# Fitting a nanobody to a winged helix-turn-helix domain

The target is a bacterial winged helix-turn-helix domain-containing protein, and the binder is a nanobody.

Target sequence: MSYAEFKSAIQHHLRKNRQGATWVELREALALPYDRACPEWTRRLEEEIGLVRRKGSGRALVWVLSSSSAAPSRAPQT

Starting nanobody: EVQLVESGGGLVQAGGSLRLSCVASGITISASASAWYRQPPGNERDWVATIGRSGTLYADSVKGRFTVSRDNAKNTLYLQMNSLEPEDTATYYCWDSSYAIWGQGTLVTVSS

Co-folded model of the target and the binder:
């Protein structure tokens, strides 16, 4: 899977699941055989599609798109 | 006990079509996401298509040519491959995310 394919898949899933998803949930939903998300690709998603990873009720970070879960106000930006 | 078995591979001319099947036993494929992966000769296993509860996804190289589907009554995953190219030559594997298992693979050879 290329980064472009991964980005498209993650973005598509999180747009349909605005409550967010953990990495395990994303991995299972996308049928990926990887135990952990690539840190480099995760950082690129944060920059390119507004991915935010937040504490949820569990120990695992919840992946959300910033436009789907939070007011579009100030976080660090240009 | 938990097993995926691919079939339908073979030799086909460029521009041809094949349908691959993956029969699952010991699991219910409708309860999970399933995918097709392929391993070209001398290369790494790479993603082809995914089918899950929220729909289907395709690698850019196969989009518009390949279609993934399921028959829940037969507990079978399918890959319809059209407009085959020599670059599609690979061993094709199915993957189930719930049990984290692979099938044994089926070889597809596309000749020019």
């Amino acid at each position: 899977m290329s980064y472009a394919e991964f980005k498209s898949a993650i973005q598509h899933h999180l747009r349909k699941n605005r409550q967010g998803a953990t990495w395990v949930e994303l991995r299972e939903a996308l049928a990926l055989p990887y135990d952990r998300a690539c840190p480099e690709w995760t950082r690129r998603l944060e920059e390119e599609i507004g991915l935010v990873r937040r504490k949820g009720s569990g120990r695992a970070l919840v992946w959300v798109l910033s436009s789907s879960s939070a007011a579009p106000s100030r976080a660090p930006q240009t | 006990e938990v097993q995926l078995v691919e079939s339908g591979g073979g030799l086909v001319q460029a521009g041809g079509s094949l349908r691959l099947s993956c029969v699952a036993s010991g699991i219910t494929i409708s309860a999970s996401a399933s995918a097709w992966y392929r391993q070209p000769p001398g290369n790494e296993r790479d993603w082809v298509a995914t089918i899950g509860r929220s729909g289907t996804l395709y690698a850019d190289s196969v989009k518009g040519r390949f279609t993934v589907s399921r028959d829940n009554a037969k507990n079978t995953l399918y890959l319809q491959m059209n407009s085959l190219e020599p670059e599609d030559t690979a061993t094709y594997y199915c993957w189930d995310s719930s049990y984290a298992i692979w099938g044994q693979g089926t070889l597809v050879t596309v000749s020019s």

Residues are numbered sequentially along each chain, not by an antibody scheme. All structures and binding effects here are predicted, and none is measured.

The site includes the target's Glu28, Ala29 and Leu30 at the end of a helix, and Ala31, Leu32 and Pro33 in the following loop. It extends to the target's Met1 and a helical face bearing Glu5, Ala9, His12 and Lys16. The nanobody meets it with framework residues and its three binding loops, CDR1, CDR2 and CDR3. Each variant is compared with the parent sequence, the best design up to that point.

## Around the target's Leu30 and Ala31

Problem: Describe the predicted binding consequence of T50I or two.

Solution: Steep decline. In CDR2, the binder's Thr50 rests against target Leu30 and hydrogen-bonds to its backbone. Isoleucine keeps the branched shape but lacks the hydroxyl, and the variant cannot be placed reliably on the target. The missing bond or the added bulk could be responsible.

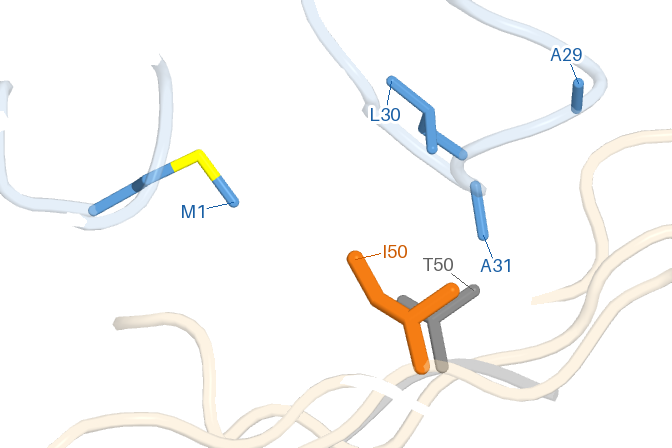
T50I beside target Leu30 and Ala31, with the old side chain gray, the new one orange and target residues blue. Dashes in these pictures mark polar contacts in a single prediction; the text follows the consensus of the predictions, so the two can differ.

Problem: Judge the A33V+W95K variant: does modelled binding drop?

Solution: Yes, sharply, and no dependable binding position emerges. The binder's Ala33, in CDR1, touches target Ala29 and Ala31. Its Trp95, in CDR3, covers target Ala31 through Pro33 and hydrogen-bonds to the Ala31 backbone. Lysine lacks that broad ring and valine needs more room than alanine, so either could contribute.

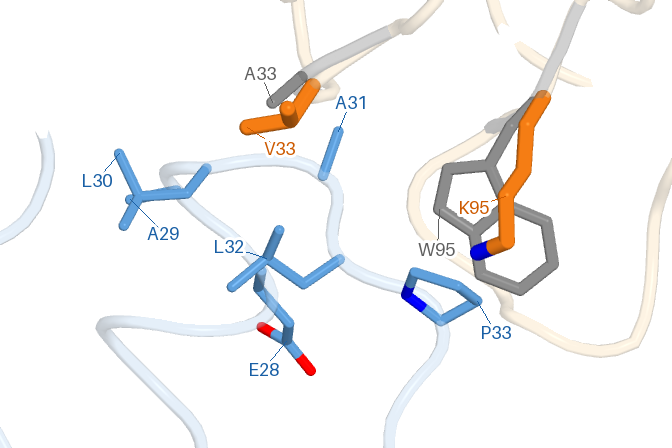
A33V+W95K overlaid on the parent's pose, near target Glu28 through Pro33.

Problem: Give a verdict on T50S: is predicted binding tighter, looser or the same?

Solution: Much looser, with the nanobody's placement uncertain. Serine keeps the hydroxyl but loses threonine's methyl group. Together with T50I, this suggests that target Leu30 is best met by both a hydrogen bond and a close nonpolar fit.

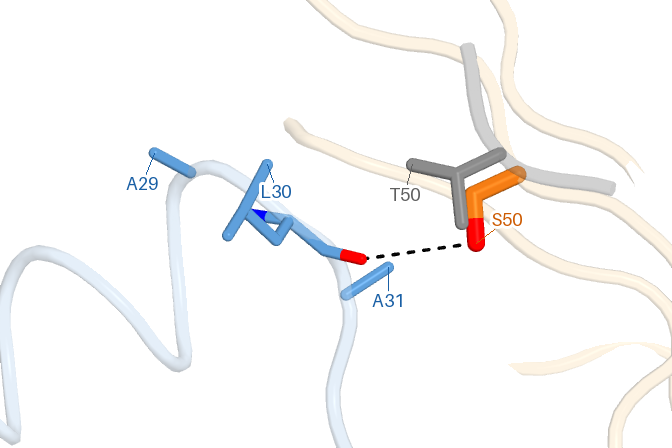
T50S beside target Ala29, Leu30 and Ala31.

Problem: Assume A33Y is introduced. Is binding predicted to drop?

Solution: Yes, by a wide margin, leaving no trustworthy complex. Alanine's lone methyl fits against target Ala29 and Ala31, where a tyrosine ring probably finds too little space.

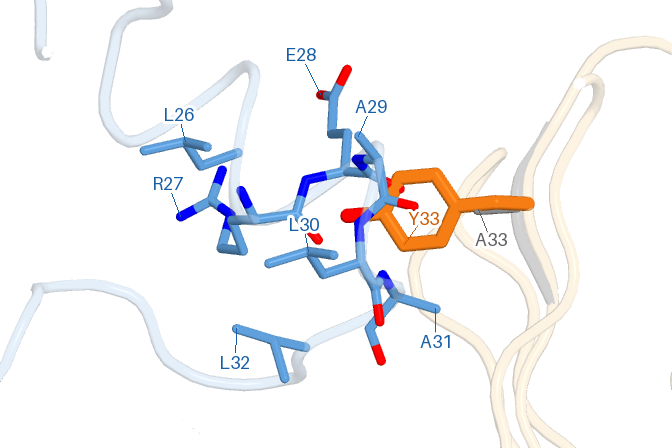
A33Y overlaid on the parent's pose, near target Leu26 through Leu32.

Problem: Does A33D+T50Y strengthen the binder's predicted hold?

Solution: No, it gets far weaker, and the binding geometry is unresolved. Aspartate brings charge to the nonpolar contact with target Ala29 and Ala31, while tyrosine replaces the compact threonine at target Leu30. Either could upset the fit.

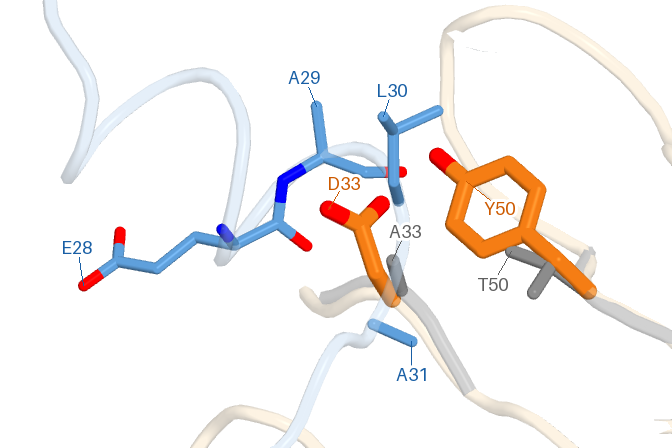
A33D+T50Y overlaid on the parent's pose, near target Glu28 through Ala31.

Problem: Which way does computed affinity move with A35I+S97G?

Solution: Far downward, with no reliable bound structure. The binder's Ala35, in CDR1, only grazes target Ala31. Its Ser97, in CDR3, touches target Glu28 and Ala31 and hydrogen-bonds to the Glu28 backbone. Glycine removes that side chain and isoleucine adds bulk, but their effects cannot be separated.

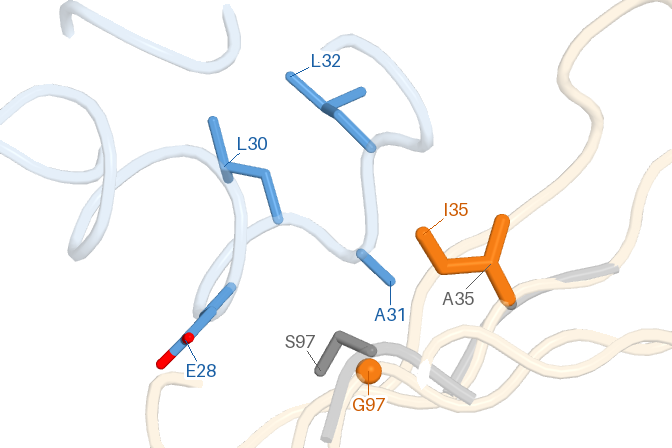
A35I+S97G overlaid on the parent's pose, near target Glu28 and Ala31.

## The Ala31 loop and the His12 helix

Problem: Sum up the expected effect of A33P+L57S on binding.

Solution: A large decline, and the docking becomes uncertain. Proline constrains CDR1 where it meets target Ala29 and Ala31. In CDR2, serine removes much of the hydrocarbon that binder Leu57 lays against target Ala9 and His12. Both changes are plausible causes.

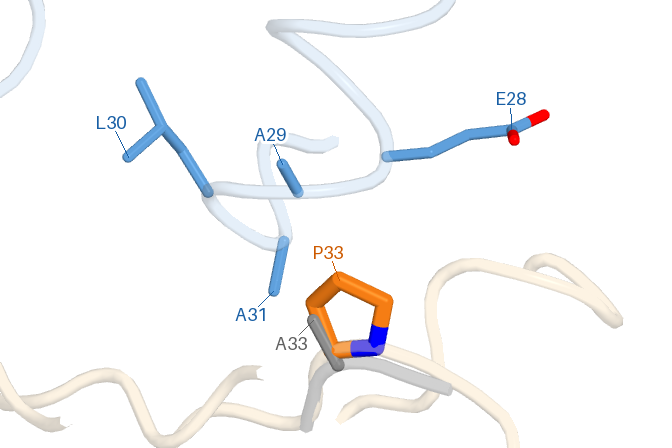
A33P overlaid on the parent's pose, near target Ala29 and Ala31.

Problem: Judge A35W+W95I: does predicted binding drop?

Solution: Yes, heavily, with no convincing placement. Isoleucine cannot reproduce the hydrogen bond from binder Trp95 to target Ala31, and tryptophan may be too large for binder position 35. This variant does not tell those explanations apart.

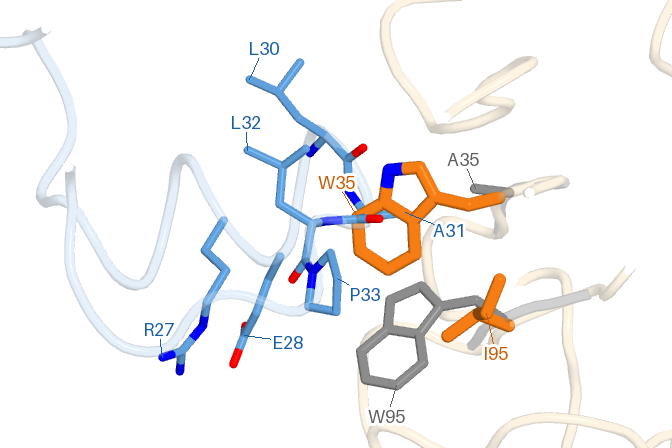
A35W+W95I overlaid on the parent's pose, near target Ala31, Leu32 and Pro33.

Problem: Is modelled binding tighter, looser or the same with A35V alone?

Solution: Far looser, without a settled binding position. The faint contact between binder Ala35 and target Ala31 does not explain so large a loss. Valine may disturb the nanobody's own packing beneath the interface.

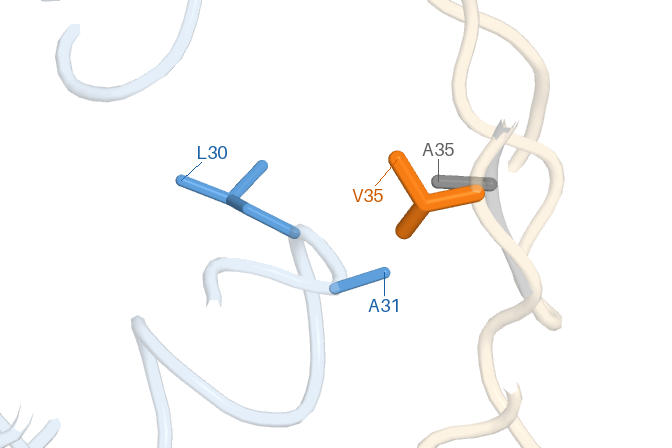
A35V overlaid on the parent's pose, near target Leu30 and Ala31.

Problem: Suppose A35S+T50S is introduced. Is binding predicted to fall?

Solution: Yes, steeply, and the contacts with target Leu30 and Ala31 can no longer be assigned. T50S alone already causes a large loss, so this says little about serine at binder position 35.

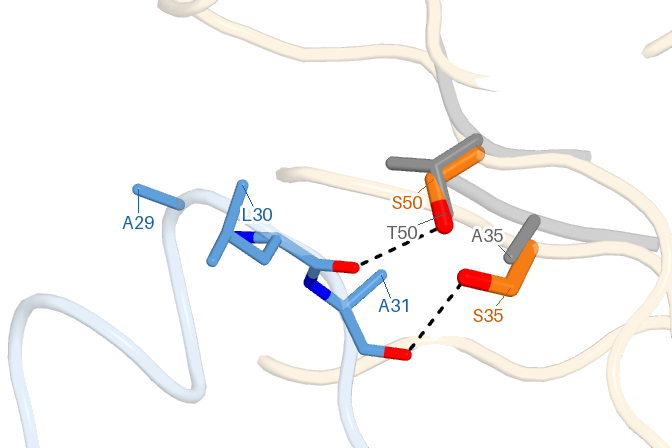
A35S+T50S beside target Ala29, Leu30 and Ala31.

Problem: Does L57S by itself strengthen the computed grip on the target?

Solution: No, it weakens greatly, and the complex is poorly defined. Serine is probably too short and polar to replace leucine against target Ala9 and His12. The earlier A33P+L57S result therefore cannot be pinned on proline.

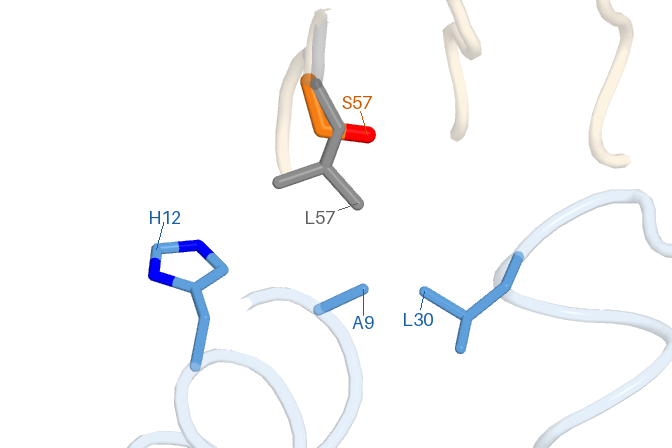
L57S overlaid on the parent's pose, near target Ala9, His12 and Leu30.

## The flanks near target Arg27 and Lys16

Problem: In which direction does A100R move predicted affinity?

Solution: Strongly upward. The binder's Ala100, in CDR3, has no consistent target contact. Arginine reaches across to hydrogen-bond with the backbone of target Leu32 and Pro33 and lies against target Arg27. Its guanidinium group is well suited to backbone carbonyls, and the new contacts apparently outweigh the nearby positive charge of Arg27. A100R joins the parent sequence.

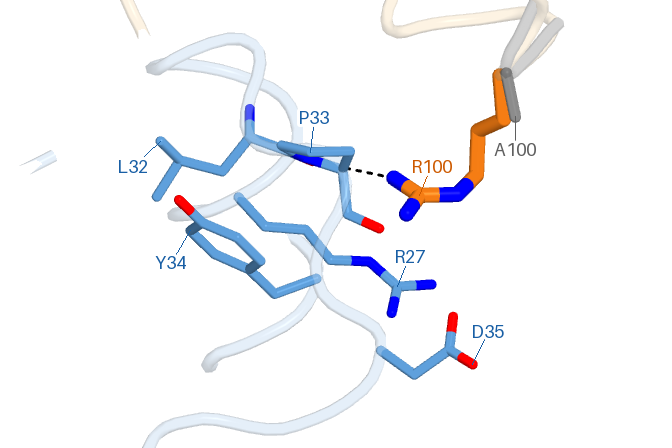
A100R beside target Arg27 and Leu32 through Asp35.

Problem: Briefly, what is the predicted binding consequence of S34T+S97L?

Solution: A severe decline, with no credible bound arrangement. The binder's Ser34, in CDR1, merely brushes target Ala31. Leucine at binder position 97 cannot hydrogen-bond to the target's Glu28 backbone as serine does, a plausible cause, though S34T may contribute.

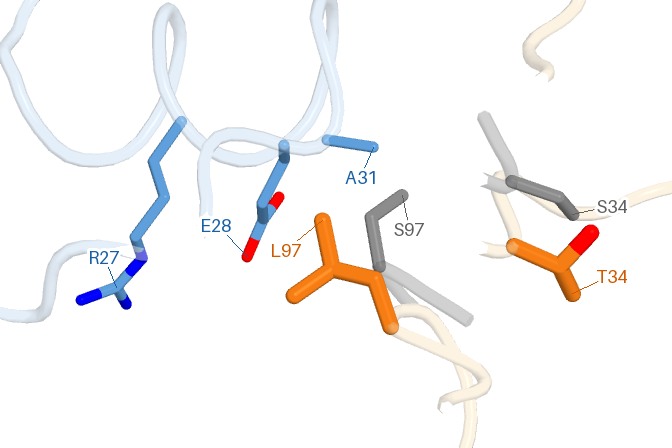
S34T+S97L near target Arg27, Glu28 and Ala31.

Problem: Judge S34N+S54D: does modelled binding drop?

Solution: No, it climbs. In the parent sequence, Ser54 of CDR2 hardly reaches target Lys16. Asp54 hydrogen-bonds to target His13 and Asn17, rests against His13 and Lys16, and bonds through its own backbone to His12 and Lys16. A carboxylate suits this patch of hydrogen-bond donors. Binder Leu57 also regains contact with target His12, while binder Asn34, like serine, only skims target Ala31. The contacts point to S54D, but no variant isolates it. Both mutations join A100R in the parent sequence.

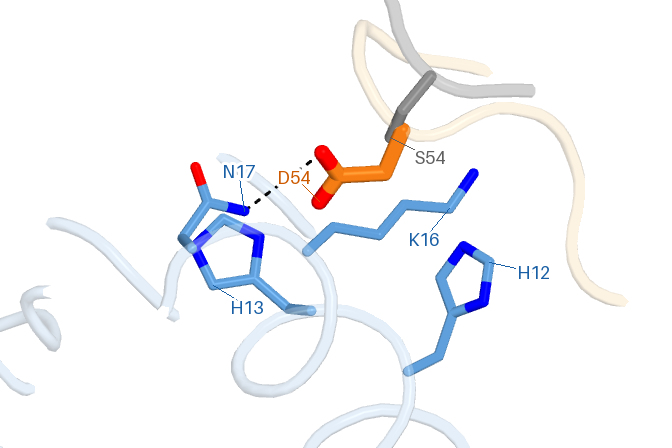
S54D beside target His12, His13, Lys16 and Asn17.

## CDR3 at target Glu28, CDR2 along the helices

Problem: Give a verdict on T50I+S97V: tighter, looser or the same predicted binding?

Solution: Much looser. Binder Ile50 touches target Leu30 and Ala31, and binder Val97 touches target Glu28 and Ala31, but neither keeps its predecessor's hydrogen bond to the target backbone. Binder Ala33 also loses target Ala29, and binder Asp54 loses its bond to target His12 and its packing against Lys16. Nonpolar contact alone seems a poor substitute for the hydroxyls.

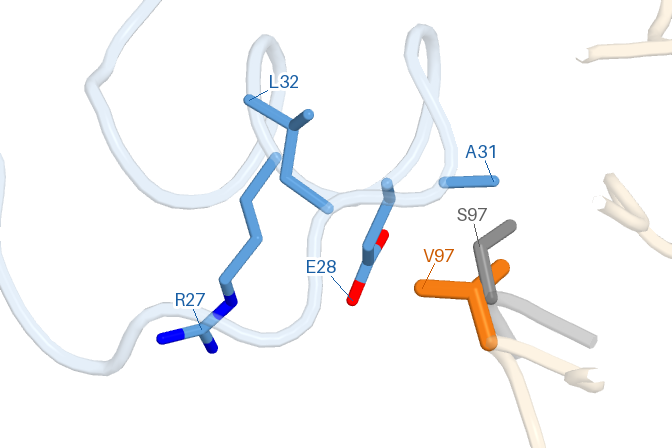
S97V beside target Arg27, Glu28, Ala31 and Leu32.

Problem: Assume S97D is introduced. Is binding expected to drop?

Solution: Yes, substantially. Aspartate still touches target Glu28 and Ala31, but loses serine's bond to the backbone and places a negative charge beside Glu28, which probably repels it. Binder Ser98 also loses its hydrogen bond to that glutamate, and binder Ala33 parts from target Ala29.

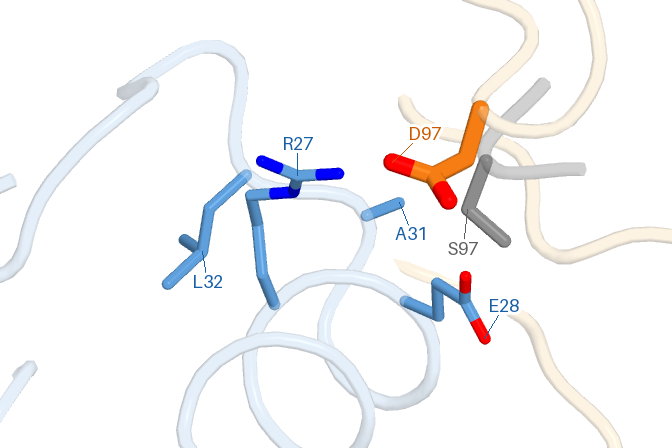
S97D beside target Arg27, Glu28, Ala31 and Leu32.

Problem: Does S98K strengthen the predicted hold on the target?

Solution: No, it stays roughly where it was. In CDR3, binder Ser98 hydrogen-bonds to target Glu28, whereas lysine makes only glancing contact and forms no salt bridge despite its opposite charge. The parent sequence keeps serine.

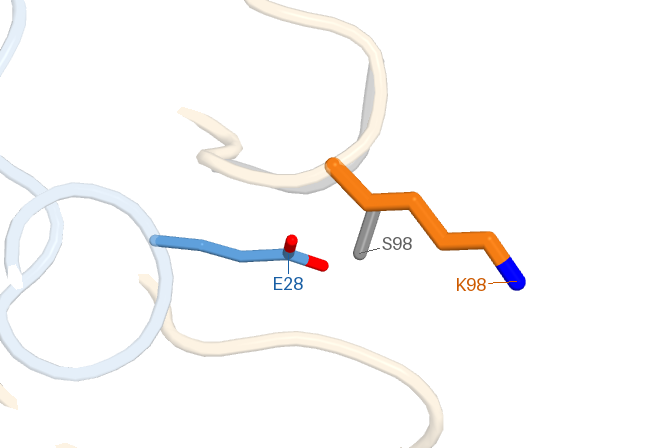
S98K beside target Glu28.

Problem: Which way does computed affinity move with S98T?

Solution: Essentially nowhere. Threonine retains a hydroxyl yet also loses the bond to target Glu28. With S98K, this suggests that the bond contributes little. The parent sequence is unchanged.

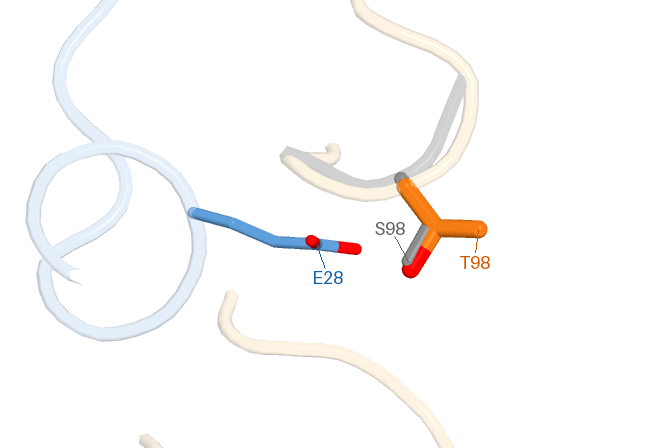
S98T beside target Glu28.

Problem: Describe how D54E+L57K affects predicted binding.

Solution: A large decline. Binder Glu54 keeps the bonds to target His13 and Asn17, but its backbone no longer bonds to His12 and Lys16, and packing against Lys16 disappears. Binder Lys57 keeps target His12 but loses Ala9, and binder Thr50 lets go of target Leu30. The longer side chains may shift CDR2, though neither can be blamed alone.

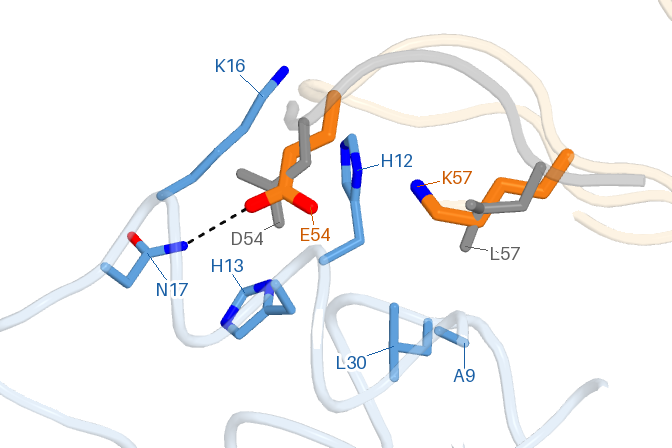
D54E+L57K near target Ala9, His12, His13, Lys16, Asn17 and Leu30.

## The whole interface

The best design carries S34N+S54D+A100R and is predicted to bind far better than the starting nanobody.

Final sequence: EVQLVESGGGLVQAGGSLRLSCVASGITISASANAWYRQPPGNERDWVATIGRDGTLYADSVKGRFTVSRDNAKNTLYLQMNSLEPEDTATYYCWDSSYRIWGQGTLVTVSS

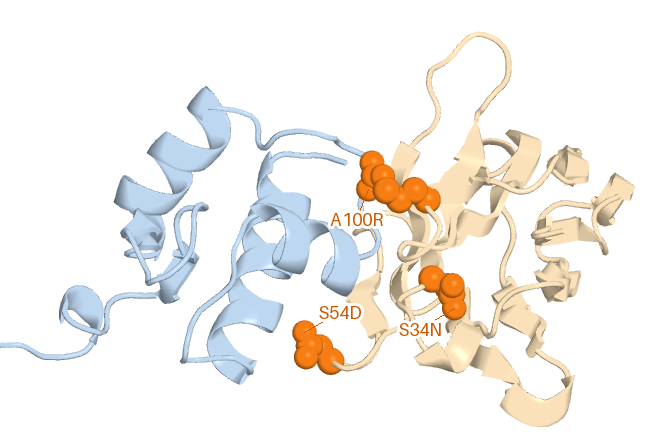
The final complex, with the target pale blue, the binder pale orange and the side chains from S34N+S54D+A100R as orange spheres.

The predictions favor a binder that hydrogen-bonds to the target's backbone from Glu28 to Pro33 while fitting closely around it. Binder Ser97 offers a small hydroxyl side chain to target Glu28, and binder Thr50 offers both a hydroxyl and packing to target Leu30. The binder's aromatic Tyr37 and Trp95 bond to target Ala31 and, with binder Trp102, lie against target Pro33. A long, positive donor suits binder position 100: in the final model, Arg100 bonds to the target's Pro33 backbone and forms a salt bridge with target Asp35.

Along the target's His12 helix, the predictions favor nonpolar leucine at binder position 57 and, probably, a short acceptor such as aspartate at 54. The binder's Asp46, Trp47 and Asp60 cover target Met1 and Glu5, though no variant tests the framework contacts. Binder position 98 tolerates both lysine and threonine.

The same predictions argue against enlarging binder Ala33 or Ala35, replacing Thr50, trimming Leu57 to serine, or putting negative charge at position 97, beside the target's Glu28.